A tyrosine stands out among the small and aliphatic side chains of a largely helical site on the target, a bacterial transcriptional regulator of the TetR family. Facing it is a 78-residue minibinder. All structures and binding effects here are computed, not measured.

Target: MDSSDKKKTKIIEAATLRFARFGMSKTTMAEIANDLSLSKALLYYYFPDKISLYAAVVEHIIQEMNDQLSLELPQKATPLEAINHMIDMRIRFISNYYNFFLHTSSPLKEIPEAVAKVIHRAQQTEIDLVRKILEKGNLEANLAVADPATTAALLVYALAGMRFSILKSSKEFFLPTKEEFNHIHQLQKQIAAIILKGLMREHKL

Starting binder: SLRRILRVLLRIVERIVRDDDDDDAERILRLAVLIAYYLGEYFHPKYDRDGDGDGVGDAAEDFAEFLAEVRQVFRRRR

Computed backbone of the complex, before any changes:
Amino acid sequence: MDSSDKKKTKIIEAATLRFARFGMSKTTMAEIANDLSLSKALLYYYFPDKISLYAAVVEHIIQEMNDQLSLELPQKATPLEAINHMIDMRIRFISNYYNFFLHTSSPLKEIPEAVAKVIHRAQQTEIDLVRKILEKGNLEANLAVADPATTAALLVYALAGMRFSILKSSKEFFLPTKEEFNHIHQLQKQIAAIILKGLMREHKL
Amino acid sequence: SLRRILRVLLRIVERIVRDDDDDDAERILRLAVLIAYYLGEYFHPKYDRDGDGDGVGDAAEDFAEFLAEVRQVFRRRR
């Protein structure tokens, strides 16, 4: 990691702390630059506006989760255990950063394009992780998945769809309440179990 | 594509309904319809990033065909 990458990372980390504590509207680029003893001009060189910095913070949080998943997923014995672990990790990370997301998402009635792109990339990464779980399951766990890529997309979109469907019926917040999180968590595990049950190799040869 | 994903979902529904009791079958029906509905919303032309002409008619038609197939699976069981 070169000097530019290290400075960019420090800016993201400082912004994460301020956004979590004060929210988007009460945090300025000047304050973040001052925290790091950087000029405002240098901060804008790395991040042209507050929304682009926020998107980078969101991506950093997601990457932290994905790094931890990469270490832990190979240790899971079955495809269901691996997918349940991914679901649990996502809920744990959202819970750990709940105040951050609460304080930053409320003013943004809609997801900014820069953040939507980060979420889209994260979803593609999740599809790739599930695809690998299914491929391993074909070899080691009695799965019979003919098209792991399409099946992985189905599973990831099904889990994402349950979250959005529940939120629409509970009136339009980007961030679920703690009770809604528990409901979504239970439903997502049920979906995963049912889908994987349908992917098991048949009993009769 | 939405059609391919829905076909995989239909095969899973068929397998579960064939091999399982009424509690799982009803639960998978509700989940399958909800999943298909969300997939239809995701592929809706309003959110079509490419703008290449795979419009509302295609996604709605795919969703309707899926619902008809799911209903047929449950009729055969009864």
């Amino acid at each position: 990691m070169d000097s530019s990458d290290k400075k960019k990372t420090k800016i993201i980390e400082a912004a994460t702390l301020r956004f979590a504590r004060f929210g988007m509207s009460k945090t300025t680029m000047a304050e973040i630059a001052n925290d790091l003893s950087l000029s405002k001009a240098l901060l804008y060189y790395y991040f042209p506006d507050k929304i682009s910095l926020y998107a980078a913070v969101v991506e950093h949080i997601i990457q932290e989760m994905n790094d931890q998943l990469s270490l832990e997923l190979p240790q899971k014995a079955t495809p269901l255990e691996a997918i349940n672990h991914m679901i649990d990790m996502r809920i744990r990370f959202i819970s750990n950063y709940y105040n951050f997301f609460l304080h930053t998402s409320s003013p943004l009635k809609e997801i900014p394009e820069a953040v939507a792109k980060v979420i889209h990339r994260a979803q593609q990464t999740e599809i790739d992780l599930v695809r690998k779980i299914l491929e391993k399951g074909n070899l080691e766990a009695n799965l019979a998945v003919a098209d792991p890529a399409t099946t992985a997309a189905l599973l990831v979109y099904a889990l994402a769809g349950m979250r959005f469907s529940i939120l629409k019926s509970s009136k339009e917040f980007f961030l679920p309440t703690k009770e809604e999180f528990n409901h979504i968590h239970q439903l997502q595990k049920q979906i995963a179990a049912i889908i994987l049950k349908g992917l098991m190799r048949e009993h009769k040869l | 594509s939405l059609r391919r994903i829905l076909r995989v979902l239909l095969r899973i529904v068929e397998r579960i309904v064939r091999d399982d009791d009424d509690d799982d079958a009803e639960r998978i029906l509700r989940l399958a319809v909800l999943i298909a509905y969300y997939l239809g919303e995701y592929f809706h032309p309003k959110y079509d990033r490419d703008g290449d002409g795979d419009g509302v008619g295609d996604a709605a038609e795919d969703f309707a065909e899926f619902l008809a197939e799911v209903r047929q699976v449950f009729r055969r069981r009864r």

That tyrosine, Tyr157, meets both the first and second helices of the binder. Residues numbered above 100 belong to the target, and all others named here to the binder. Each trial modifies the parent, the best design so far.

What does D19R do at a helix 1 position where aspartate has no lasting contact with the target?

Prediction: The variant ranks better and becomes the parent. The binder shifts, and Arg19 hydrogen-bonds to the backbone of Lys197 and Met200, probably thanks to its longer reach.

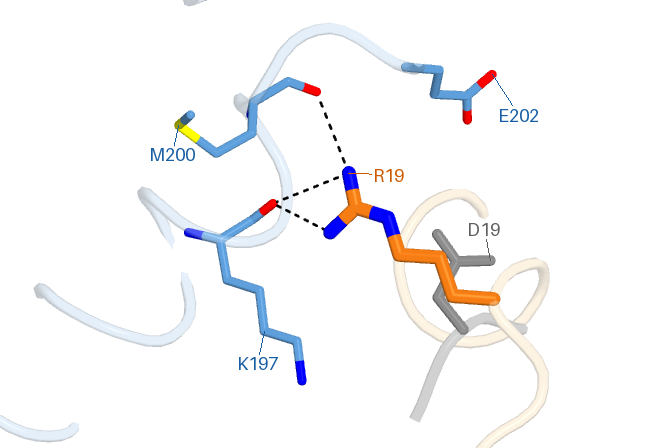
D19R beside target Lys197, Met200 and Glu202, with the old side chain gray, the new orange and target residues blue. Only one of the repeated predictions is pictured each time, with dashes for its possible hydrogen bonds; the text goes by what most predictions agree on, which may be fewer bonds.

In helix 2, Leu39 lies against Leu154, Tyr157 and Ala158, while Tyr42 hydrogen-bonds to Gln123 and touches Tyr157, Ala160 and Phe164. How does L39A+Y42H fare?

Prediction: It is a poorer predicted binder. The pose moves and neither smaller residue keeps a steady contact. Lost packing around Tyr157 is the likely cost, though either substitution could be responsible.

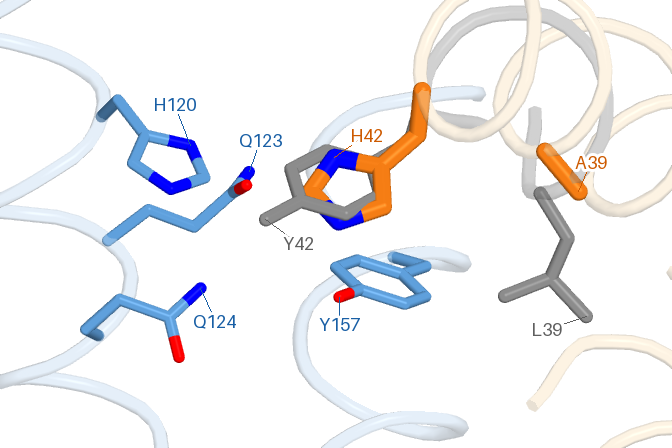
L39A+Y42H near target Gln123 and Tyr157, with the parent overlaid on the new pose.

Arg15 hydrogen-bonds to the backbone of Ala144, Gly198 and Met200, and Tyr38 nestles among Ala158, Gly161, Met162, Ser165 and Ile191. What follows from R15W+Y38T?

Prediction: The design ranks far worse. It cannot be placed reliably on the target, so blaming lost hydrogen bonds or ring packing is conjecture.

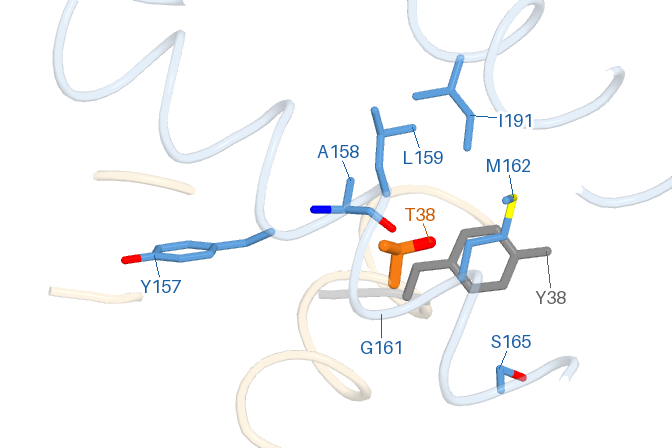
Y38T near target Gly161, Met162 and Ile191, with the variant overlaid on the parent's pose.

What happens when R4A removes a salt bridge to Asp147 and a hydrogen bond to Thr150?

Prediction: The ranking hardly moves, and the parent stays. Ala4 only grazes Thr150. Perhaps the polar contacts gain little over interactions with water.

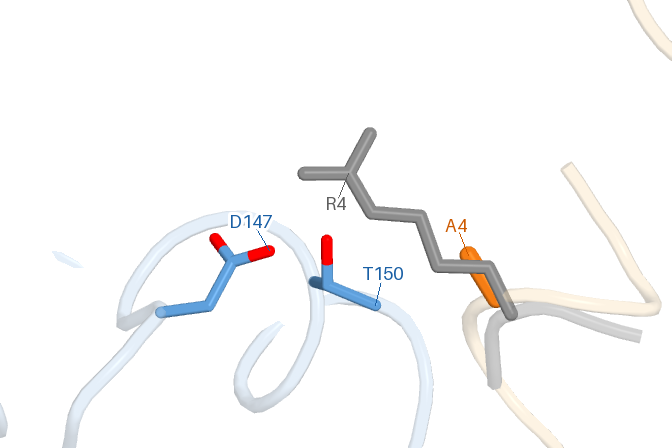
R4A beside target Asp147 and Thr150.

Ile16 rests on Ile194, Lys197 and Gly198, while Glu41 touches Gly161 and Ser165 and pairs with Lys168. What does I16L+E41I do?

Prediction: The pair is predicted to stabilize the complex and is carried forward. Leu16 keeps the same partners, Ile41 touches Gly161 without the salt bridge, and Leu34 now reaches Leu187. A better nonpolar fit is plausible, but the credit cannot be divided.

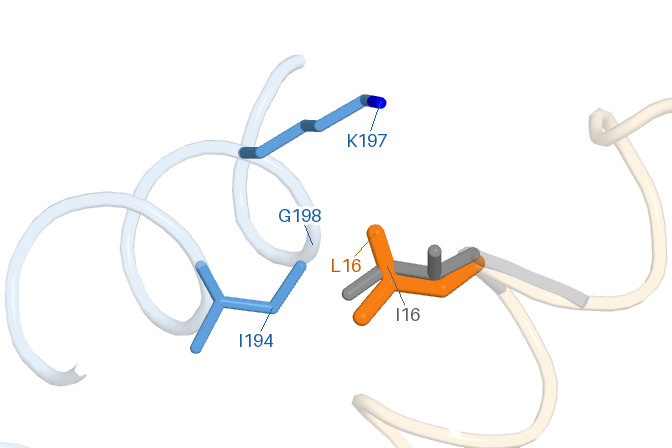
I16L beside target Ile194, Lys197 and Gly198.

With Leu16 on that patch and Arg49 against Ala116, how does L16M+R49E compare?

Prediction: This is a far poorer predicted binder. Met16 loses Lys197, Glu49 has no steady partner, and helix 2 gives up packing on Leu187 and Ile195. The flexible methionine, the reversed charge or both may unsettle the fit.

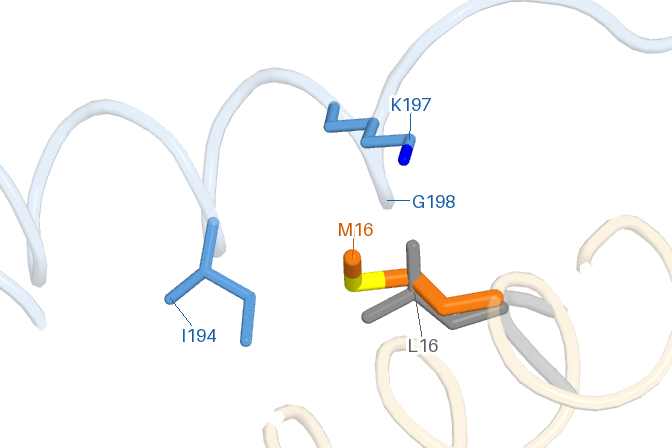
L16M beside target Ile194, Lys197 and Gly198.

Ile35 contacts Ile191 and Ile195, and Ile41 contacts Gly161. What comes of exchanging both for their isomer, I35L+I41L?

Prediction: The exchange is predicted to destabilize the complex greatly. Leu35 keeps its partners and Leu41 moves to Ser165, but Leu34 and Tyr38 lose Leu187, and Tyr42 loses Phe164. Branching at one or both positions may govern how helix 2 sits.

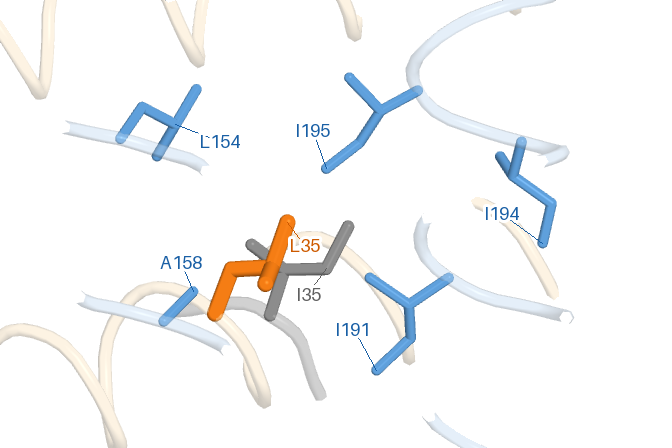
I35L among target Ile191, Ile194 and Ile195.

Arg4 engages Asp147 and Thr150, and Arg15 still bonds to the target's backbone. Where does R4N+R15Y rank?

Prediction: It ranks worse. Asn4 just brushes Thr150, while Tyr15 leans on Gly198 and retains only the Met200 hydrogen bond. Since alanine is tolerated at position 4, losing Arg15 is the likelier cause.

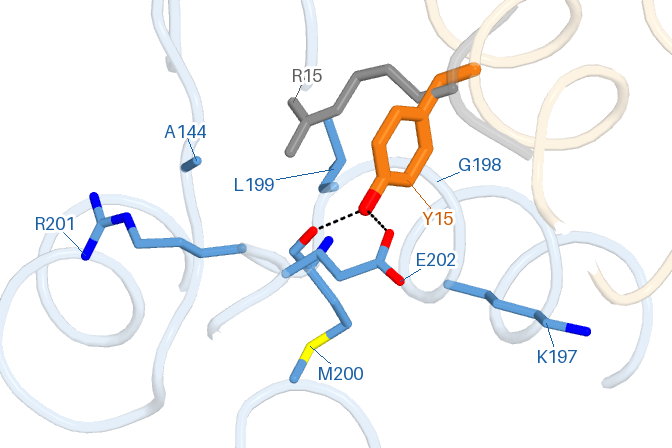
R15Y near target Ala144, Gly198 and Met200.

What does L16T alone do where leucine covers Ile194, Lys197 and Gly198?

Prediction: A far poorer predicted binder results. Thr16 makes no lasting contact, and both the Arg4 salt bridge and the packing of Leu34 and Tyr38 on Leu187 disappear. Threonine is probably too short and polar for this patch.

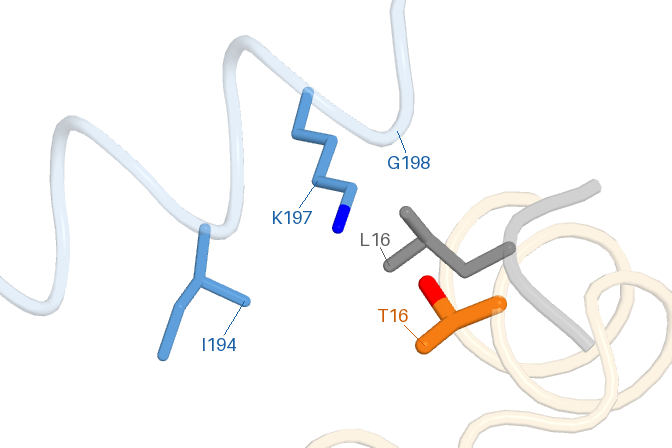
L16T beside target Ile194, Lys197 and Gly198.

Lys46 skims Glu110, and Arg49 rests on Ala116. What is the effect of K46Q+R49Q?

Prediction: Predicted stability is essentially unchanged, and the pair is not kept. Neither glutamine holds on to the target, suggesting that the old contacts contribute little.

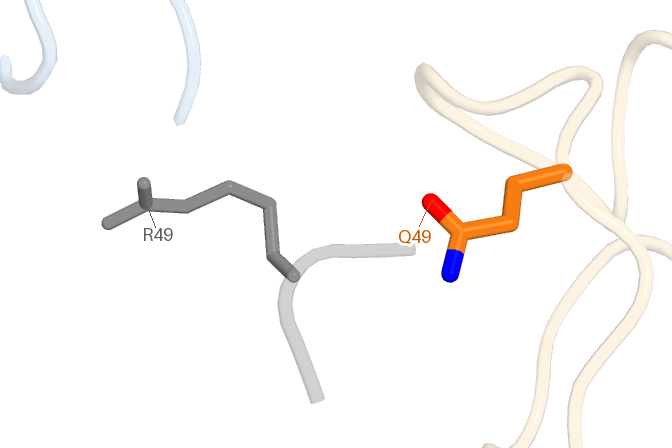
R49Q, with the parent overlaid on the new pose and no target residue near enough to draw.

Tyr47 lies against Lys168. What if Y47F removes its hydroxyl?

Prediction: The variant ranks about level with the parent, which stays. Phe47 meets Phe164 instead, apparently an even trade.

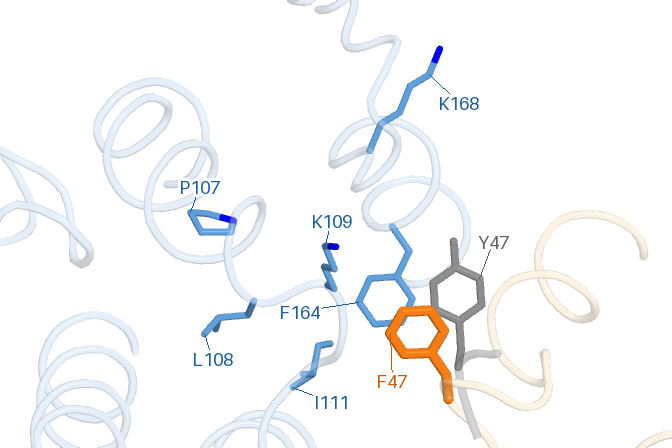
Y47F near target Phe164 and Lys168.

Val8 touches Thr150 and Thr151, and Leu39 spans Leu154, Tyr157 and Ala158. How does V8T+L39V fare?

Prediction: These substitutions are predicted to destabilize the complex. Thr8 loses Thr150, Val39 loses Leu154, and Tyr42 slips off Ala160 and Phe164. Thinner packing seems to outweigh a new salt bridge from Arg19 to Glu202.

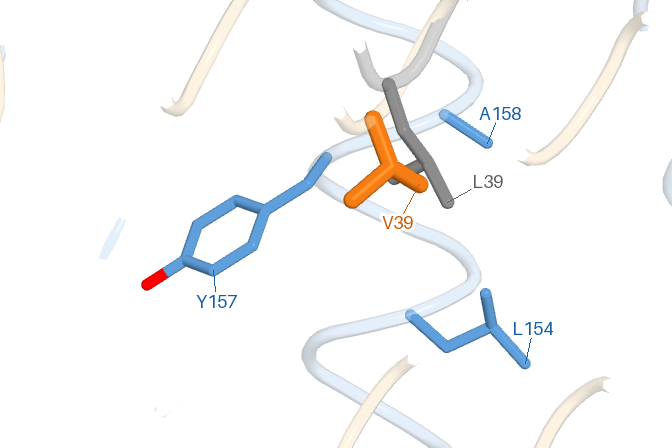
L39V beside target Leu154, Tyr157 and Ala158.

Leu16 sits against the positively charged Lys197 as well as Ile194 and Gly198. What does L16E bring?

Prediction: It ranks far worse. Glu16 forms a salt bridge with Lys197 and a hydrogen bond to the Gly198 backbone, but leaves Ile194. The polar gains apparently cannot replace well-fitted hydrophobic packing.

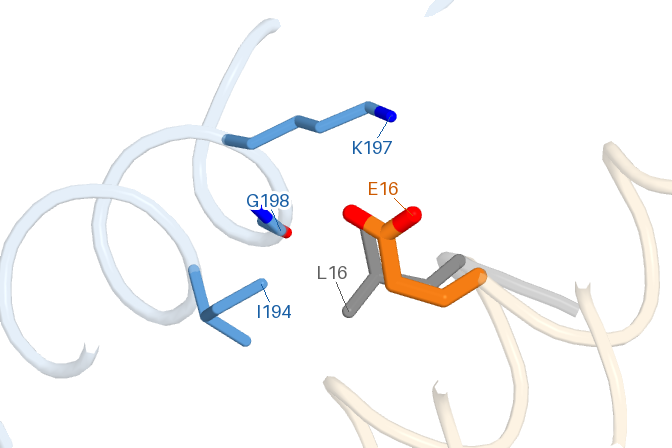
L16E beside target Ile194, Lys197 and Gly198.

Neither Pro45 in helix 2 nor Asp62 in helix 3 regularly touches the target. What does P45R+D62L change?

Prediction: The variant is a better predicted binder and becomes the parent. Arg45 lies against Phe164, while Leu62 stays off the target. The new contact or the removal of a helix-straining proline may help, though an indirect effect of Leu62 is also possible.

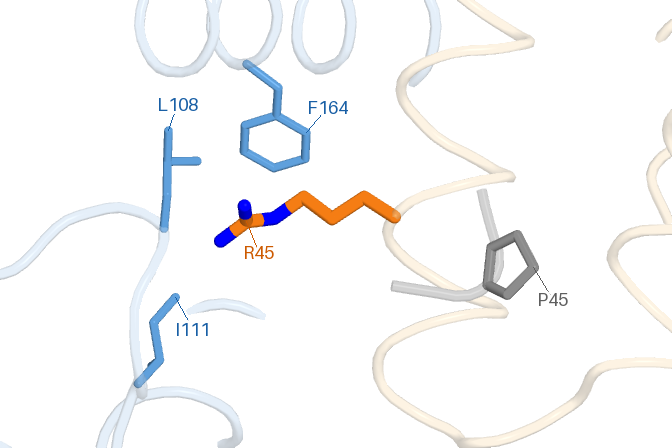
P45R near target Leu108, Ile111 and Phe164, with the earlier binder overlaid on the new pose.

How does V8T behave by itself, where valine meets Thr150 and Thr151?

Prediction: It ranks about the same, so valine stays. Thr8 keeps only Thr151, and Ile12 picks up Gly198. This points to L39V as the costly half of V8T+L39V, although the parent has since changed.

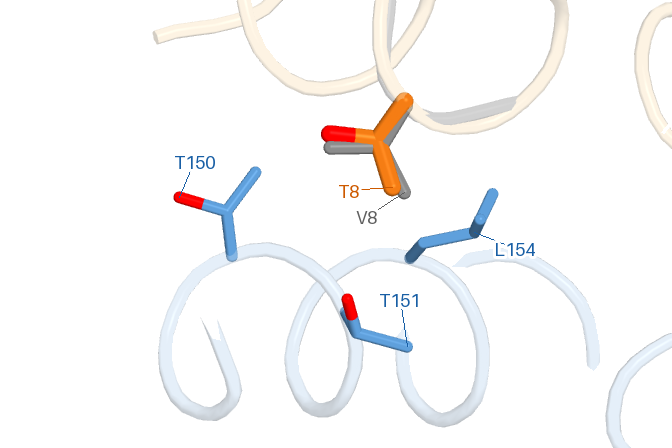
V8T beside target Thr150, Thr151 and Leu154.

Leu39 still spans Leu154, Tyr157 and Ala158, and Ile41 now covers Gly161, Phe164 and Ser165. What about L39V+I41N?

Prediction: The combination ranks worse. Val39 again misses Leu154, and Asn41 trades its packing for a hydrogen bond to Ser165. Lost nonpolar contact at either position could explain it.

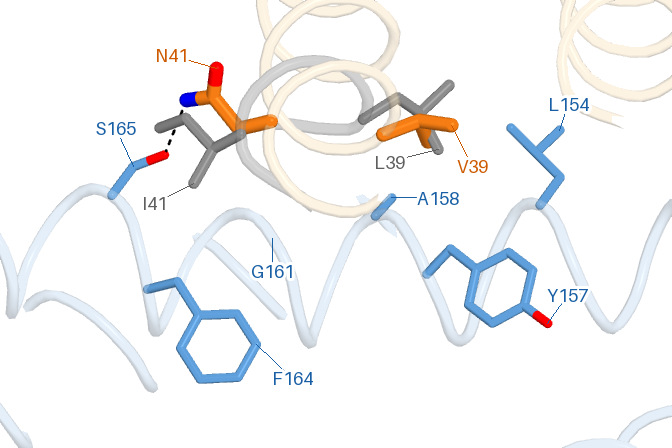
L39V+I41N near target Leu154, Tyr157, Phe164 and Ser165.

Arg19 hydrogen-bonds to the backbone of Lys197 and Met200. What happens with R19W?

Prediction: The complex is predicted to be about as stable as before, and arginine stays. Trp19 settles against Met200 and Glu202, so packing may compensate for the lost hydrogen bonds.

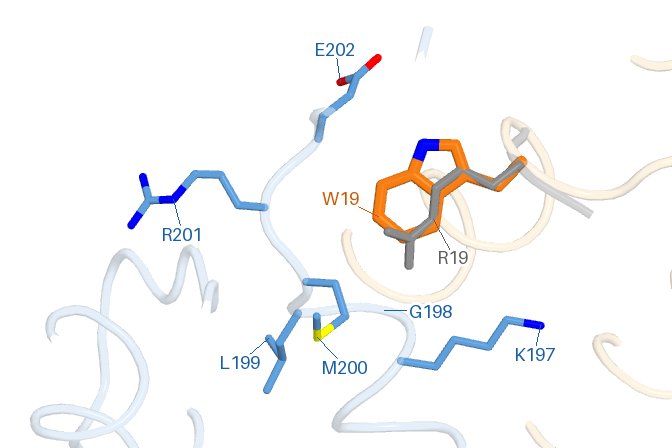
R19W near target Lys197, Met200 and Glu202.

The best design carries I16L+D19R+E41I+P45R+D62L. It ranks far better than the start, and its interface is modelled with confidence.

Final binder: SLRRILRVLLRIVERLVRRDDDDDAERILRLAVLIAYYLGIYFHRKYDRDGDGDGVGDAAELFAEFLAEVRQVFRRRR

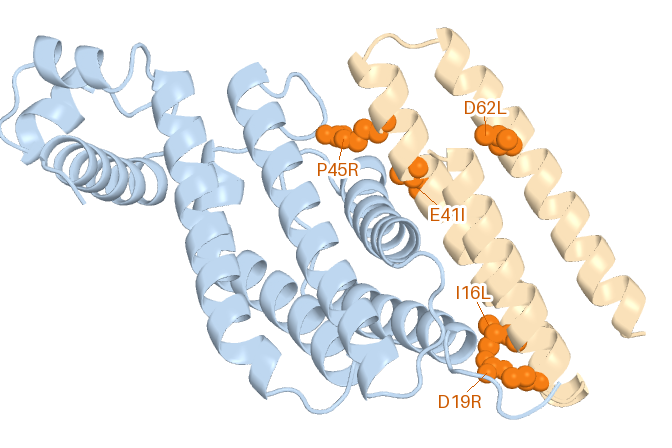
The final complex, with the target pale blue, the binder pale orange and side chains changed from the start as orange spheres.

The predictions favor two helices with closely fitted nonpolar side chains. On helix 1, they favor leucine at 16 against Ile194, and disfavor threonine or glutamate there. Arginine suits position 15, where it reaches the target's backbone, while 19 accepts arginine or tryptophan. Position 4 tolerates alanine, and 8 threonine.

On helix 2, where the evidence comes mostly from paired substitutions, they favor Ile35 against Ile191 and Ile195, Tyr38 over Gly161, Leu39 reaching Leu154, Tyr42 beside Tyr157, and Ile41 and Arg45 at Phe164. Positions 46, 47 and 49 accept mild changes. Shortening or reshaping the central side chains is best avoided, as is giving up their packing for a salt bridge or hydrogen bond.